Q: The target is acetylxylan esterase: MDFEQEPLRIACVGASVTFGRGLPNRRTNCYPAVLQRRLDALGYRASVRNFGYSGATASRTGNEPYWRTPSFTAASRFRPQITLIMLGTNDAQFANAAARGALGADLADLVRHFRQVTEPPGEVLLAQPPPVFPPVAEIDFTALVEEVRPAITAAAEQTRTQLVDFVTPLADRSEAFPDGLHPTAAVAEQMAEVALAAIRPLIEARRSGEDATLS

The starting nanobody, numbered sequentially, is: AVQLQASGGGFVQPGGSLRLSCAASGFTLSDYSVGWFRQAPGKEREFVSAIYKRNGNTYYADSVKGRFTISRDNSKNTVYLQMNSLRAEDTATYYCAAFNIGSDSDDEPSNYWGQGTQVTVSS

Predicted structure:
Amino acid sequence: MDFEQEPLRIACVGASVTFGRGLPNRRTNCYPAVLQRRLDALGYRASVRNFGYSGATASRTGNEPYWRTPSFTAASRFRPQITLIMLGTNDAQFANAAARGALGADLADLVRHFRQVTEPPGEVLLAQPPPVFPPVAEIDFTALVEEVRPAITAAAEQTRTQLVDFVTPLADRSEAFPDGLHPTAAVAEQMAEVALAAIRPLIEARRSGEDATLS
Amino acid sequence: AVQLQASGGGFVQPGGSLRLSCAASGFTLSDYSVGWFRQAPGKEREFVSAIYKRNGNTYYADSVKGRFTISRDNSKNTVYLQMNSLRAEDTATYYCAAFNIGSDSDDEPSNYWGQGTQVTVSS
């Protein structure tokens, strides 16, 4: 079957950290690119695509809704079998206070959307985005901790979606976020390791099913 | 050489008006979003207003809506905060900050903070 020769499609959906903003040589050093190389080194046939859009909110009524970006359209047309959604930091902007009430519902809808872009339904993971280290002028840190992070957790629970934690492993790495928001290449590598640990079991489960079919 | 300077503070009676200025030197402020923040003694710094580069939209904290207006004059490389109907609770040091959120270019992300200007509203 032609499908047996196709690489597994993995989409990294997110905002500026996913895009790799601030990284030297960002196309090579962003966490999705590092994740691709790690999967290649382990012998997996996967195609990891970066669908970050700087400034994007998960809320439909935020100041830059991911839903309306070219990245959303491109990610949907990619028909990923695995999608890691890392949105929420921009929903914590002071400008987005009015939009935050709908954040959990809009995240749940985003999960359902990416499950439905392929047949059989895709696997979707939600992420708690990396920590923010104040001061960061545009980010309401209290809202991030008290509104955004709980909304992401609630959306994961509501949709029975695996939650990937980028907060805890990076909590002590403030020196590696020069502007308090965008990480260095070293942290992008650590993020790729966290993502790999979450994604690898999903790949292995699919390969076990394929091996059983082929034998 | 890169600086933001907040100015225009002073003493005013309740119901009065002031206009604050946030002037940039060493960089082009129209390439940035700009926010106003304030901090009263013993309190956390709080958001007042912002004007975003990408969409030109303005945003206000609930406590200042209808009383304060943010605006931008690119010819003077300056952002203004017009503060009307001032109240005692508006007393604070006011700061401006510039930030370049939402860019997908290779531009280095940056936040610039200005020196504060004192606003005192008292009878």

A: All structures and binding outcomes here are computed predictions, not measurements.

Q: The first step is S110K+N111Q in CDR3. S110 has no steady contact, while N111 hydrogen-bonds to the backbone of target A137. What happens?

A: Predicted binding is improved, and this becomes the parent. Q111 bonds to the target backbone at both P135 and A137, plausibly through its longer reach. K110 finds no steady partner, though neither substitution is tested alone.

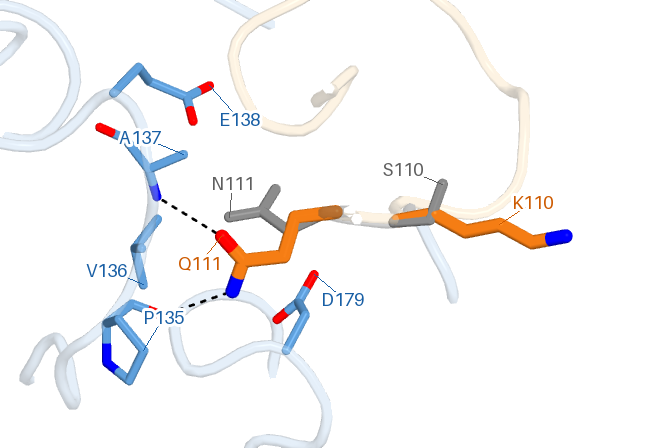
S110K+N111Q near target P135 and A137, with old side chains gray, new ones orange and target residues blue. The close-ups each come from a single predicted structure, whose polar contacts are dashed; the text follows the consensus of the predictions, so the two can differ.

Q: CDR2's Y59 rests on target A95, and CDR3's S105 has a backbone hydrogen bond to target R21. What about Y59L+S105W?

A: Predicted binding is much weaker. No reliable pose emerges, so losing the ring or crowding the loop are only possible causes.

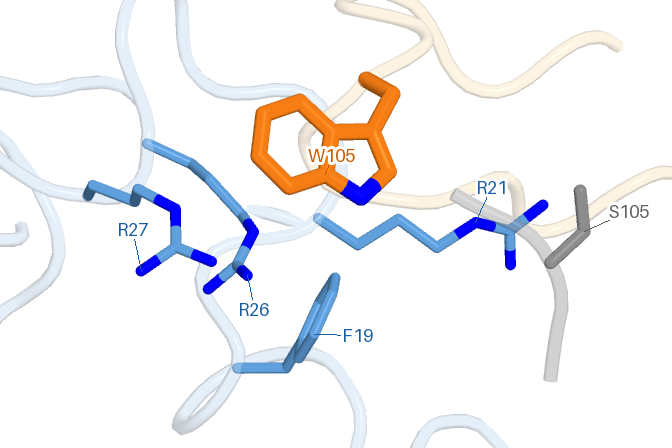
S105W overlaid on the parent's pose, near target F19 and R21.

Q: And Y59W+S105I+D106W, which also replaces a CDR3 aspartate lying against target F19?

A: It is predicted to bind far worse, again without a dependable placement. Three hydrophobic replacements may suit this partly charged surface poorly.

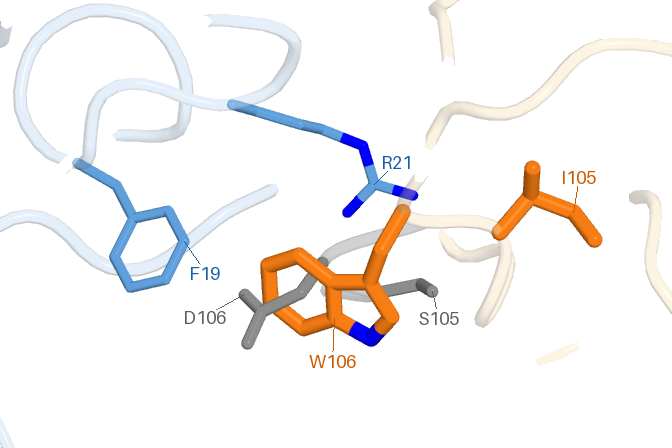
S105I+D106W beside target F19 and R21.

Q: In CDR3, N100 hydrogen-bonds to target R21 and D104 to target Y53, while P109 sits against target R21, G22, D179 and H182. What does N100S+D104E+P109G do?

A: It is predicted to diminish binding sharply. S100 has no steady contact, E104 only grazes target Y53, and G109 hardly reaches target D179. Lost bonds to target R21 and a floppier loop probably contribute.

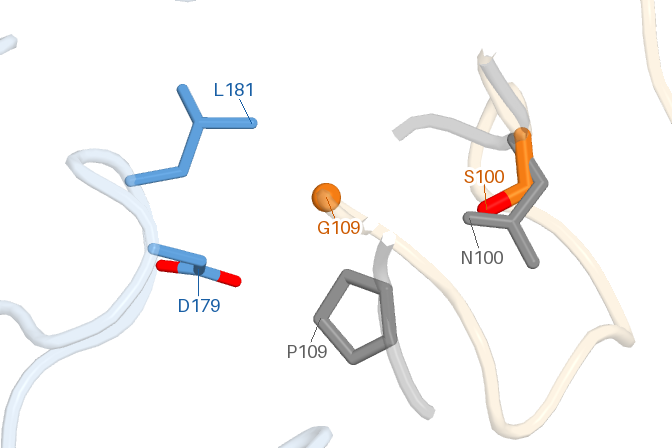
N100S+P109G near target D179 and L181, with the parent overlaid on the new pose.

Q: CDR3's F99 lies against target A137 and E138, and D107 bonds through its backbone to target R21. How does F99H+D107T fare?

A: Predicted binding is greatly reduced. T107 keeps that bond, but H99 retains only target E138, and the loop loses contacts with target Y53 and F19. A smaller, more polar ring may support CDR3 less well.

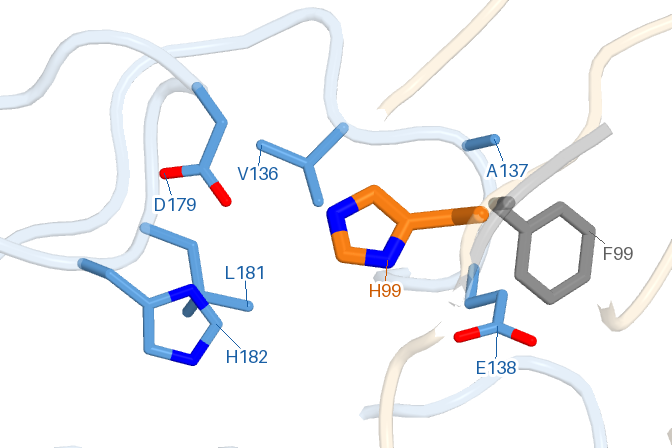
F99H beside target A137 and E138.

Q: What about D31T+K53S+S105D? Neither D31 in CDR1 nor K53 in CDR2 has a steady contact, and S105 has its backbone bond to target R21.

A: This is predicted to boost binding and is carried forward. D105 now leans on target F19, T31 and S53 remain unengaged, and binder D104 and D106 lose contacts. The contacts do not readily explain the gain.

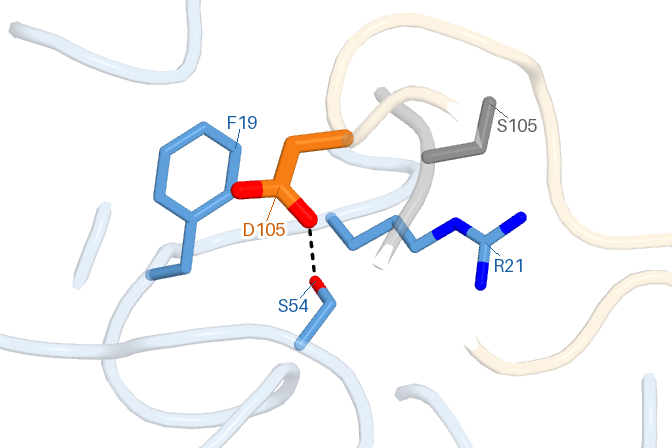
S105D near target F19, R21 and S54.

Q: CDR2's R54 forms a salt bridge with target E64, and binder N100 bonds to target R21 through backbone and side chain. What follows from R54G+N100P?

A: The pair is predicted to destabilize the complex severely, leaving the pose uncertain. Glycine cannot form the bridge, and proline restricts the backbone; either could be responsible.

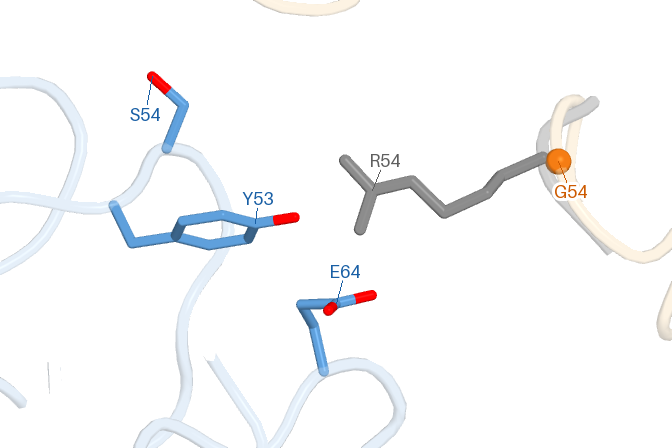
R54G overlaid on the parent's pose, near target Y53 and E64.

Q: Y52N+F99K replaces two rings. CDR2's Y52 hydrogen-bonds to target Q93 and touches target A95, while F99 covers target A137 and E138. What is the result?

A: Predicted binding is far weaker, with no trustworthy pose. Both replacements give up a broad aromatic face, which may be needed to seat the nanobody.

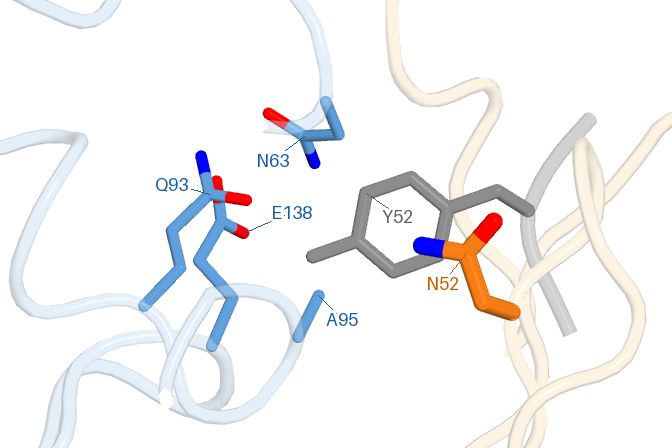
Y52N near target Q93 and A95.

Q: And F99N+P109K, changing that same phenylalanine and the proline that meets target R21, G22 and H182?

A: This variant is predicted to bind much worse and cannot be placed reliably. It fits a preference for phenylalanine at binder position 99, though the lysine could also hurt.

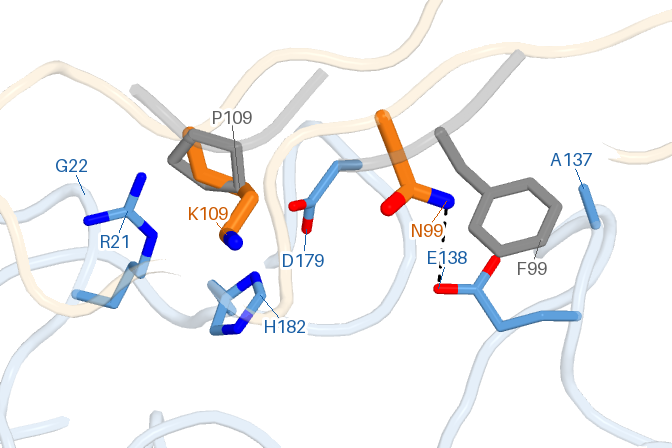
F99N+P109K among target R21, A137, E138 and H182.

Q: With binder D105 against target F19, and P109 still against target R21, G22 and H182, what does D105F+P109Y do?

A: It is predicted to stabilize the complex and becomes the parent. Y109 contacts target V136, E138, D179 and H182, hydrogen-bonding to E138, while F105 only brushes target F19. Binder S103 gains a backbone bond to target S54. Tyrosine's ring and hydroxyl seem to suit this partly acidic patch, although its effect is not isolated.

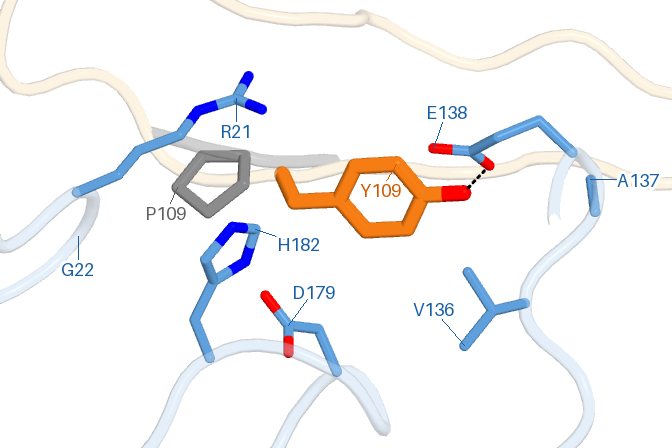
P109Y among target V136, E138, D179 and H182.

Q: D107S+Y109R+Q111Y replaces that tyrosine, an aspartate now salt-bridged to target R21, and the glutamine bonded to target P135 and A137. How does it compare?

A: Predicted binding is sharply reduced. R109 pairs with target E138, but S107 scarcely reaches target R21, and Y111 bonds only to target A137. Binder D106 also loses a salt bridge to target R26. One new charge pair apparently cannot repay these losses.

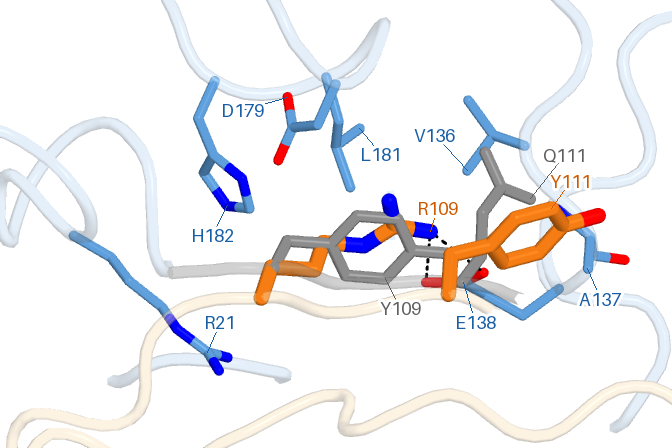
Y109R+Q111Y near target A137, E138 and L181.

Q: What of D104S+Y109R+Q111D, where the parent's D104 merely skims target F19 and Y53?

A: Predicted binding is weaker. R109 again bridges to target E138, and S104 has no steady partner. D111 loses the bond to target P135 and sits near target E138, where like charges probably repel.

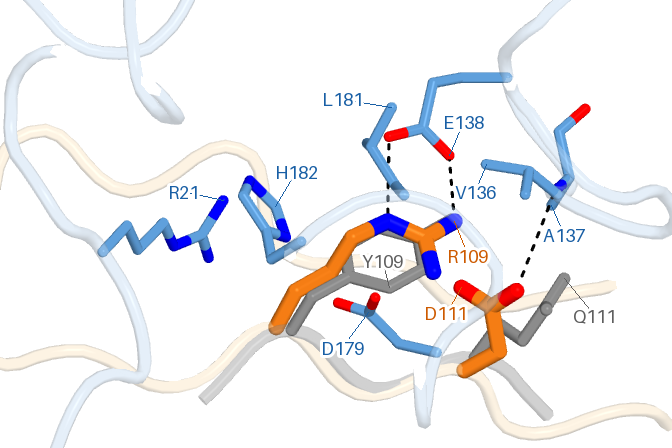
Y109R+Q111D near target R21, A137 and E138.

Q: In CDR3, I101 rests on target E138, and G102 lightly touches target R21, S54 and G55. What if they change along with the tyrosine, in I101Y+G102H+Y109Q?

A: This is predicted to diminish binding greatly. The pose shifts: Y101 takes over the patch Y109 occupied, H102 bonds to target E138, and Q109 has no steady contact. The added bulk may displace the loop, which gains bonds to target R21 but loses earlier ones to R21, R26 and S54.

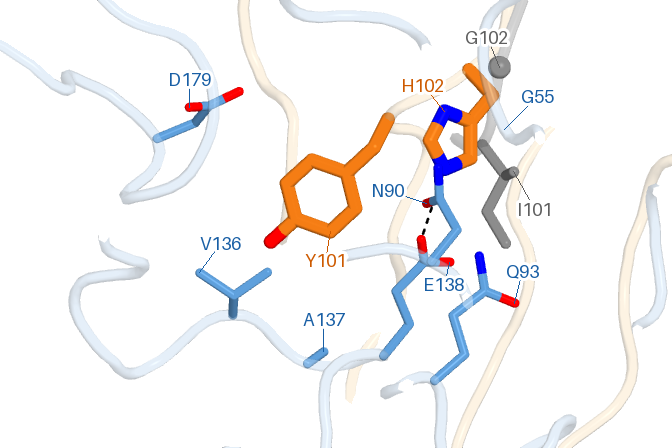
I101Y+G102H near target G55, V136 and E138.

Q: A97, at the base of CDR3, just reaches target A137. How about A97L+Y109Q?

A: The design is predicted to bind far worse, and its placement is unresolved. Glutamine probably cannot replace tyrosine's packing, and leucine may crowd the loop's base.

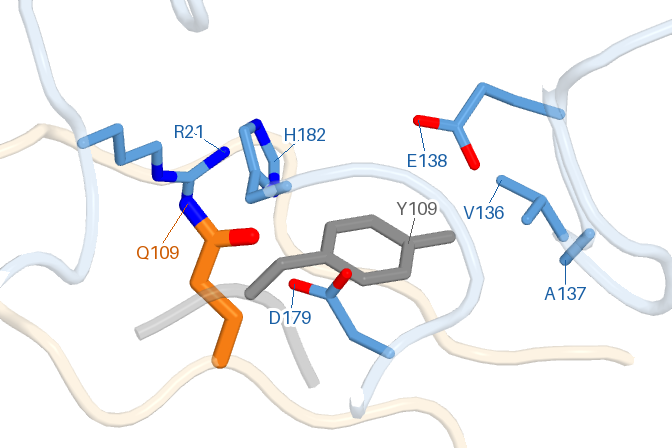
Y109Q overlaid on the parent's pose, near target E138 and H182.

Q: Y109R+Q111S changes only the tyrosine bonded to target E138 and the glutamine bonded to the target backbone. What happens?

A: Predicted binding is reduced. R109 forms its salt bridge but lacks tyrosine's contacts with target V136 and D179, and S111 holds nothing steadily. Serine is probably too short to reach the backbone.

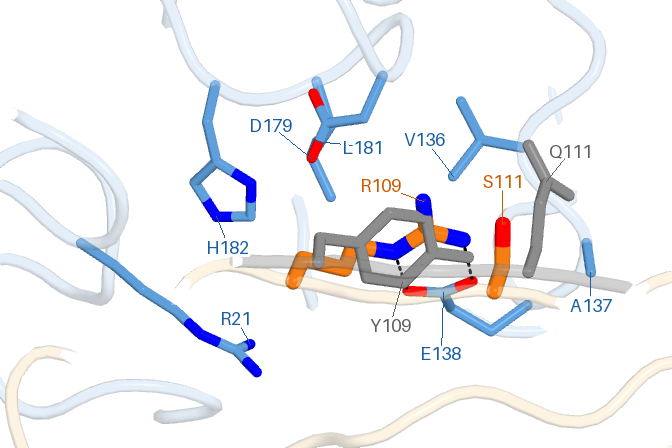
Y109R+Q111S near target R21, E138 and H182.

Q: And D104I+F105Y+Q111F? Binder D104 and F105 make only glancing contacts around target F19, while Q111 has its two bonds to the target backbone.

A: The combination is predicted to destabilize the complex substantially. I104 meets target Y53, Y105 has no steady contact, and F111 rests on target A137. Phenylalanine's side chain cannot supply glutamine's hydrogen bonds, a likely cost alongside lost links to target R26 and S54.

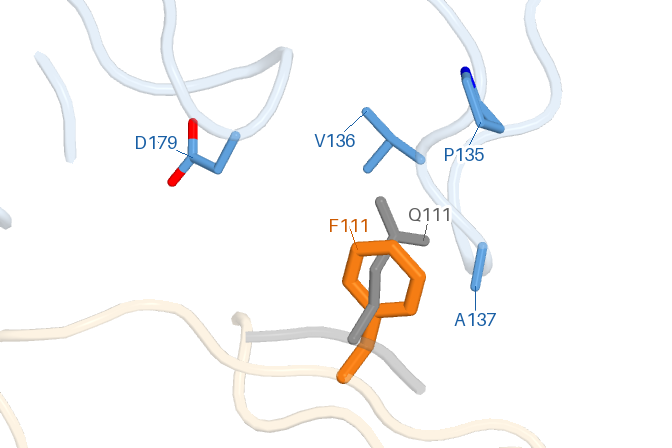
Q111F beside target P135 and A137.

Q: Which design comes out best overall?

A: The one carrying D31T+K53S+S105F+P109Y+S110K+N111Q, whose predicted binding is much stronger than the starting nanobody's, with a confidently modelled interface: AVQLQASGGGFVQPGGSLRLSCAASGFTLSTYSVGWFRQAPGKEREFVSAIYSRNGNTYYADSVKGRFTISRDNSKNTVYLQMNSLRAEDTATYYCAAFNIGSDFDDEYKQYWGQGTQVTVSS

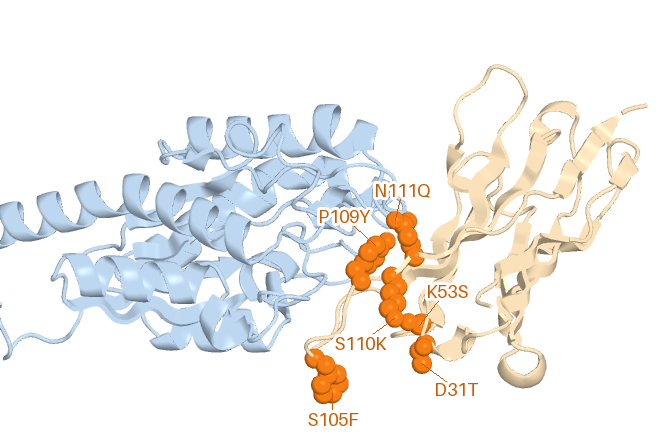
The final complex, with the target pale blue, the binder pale orange and side chains that differ from the start as orange spheres.

Q: What does this target want from a binder?

A: The predictions favor a CDR3 that covers the target loop from P135 to E138, with phenylalanine at 99, isoleucine at 101, tyrosine at 109 and glutamine at 111 to bond with the backbone. They also favor aspartates at binder 106 and 107 facing target R26 and R21. Elsewhere, binder F37, F47, Y52 and Y59 provide aromatic contacts around target Q93 to A95, and binder R54 pairs with target E64.

They disfavor polar replacements at binder 99, trading Y109 for arginine or glutamine, added bulk at 101 and 102, and short, acidic or aromatic residues at 111. Because every step combines substitutions, each of these preferences remains an inference.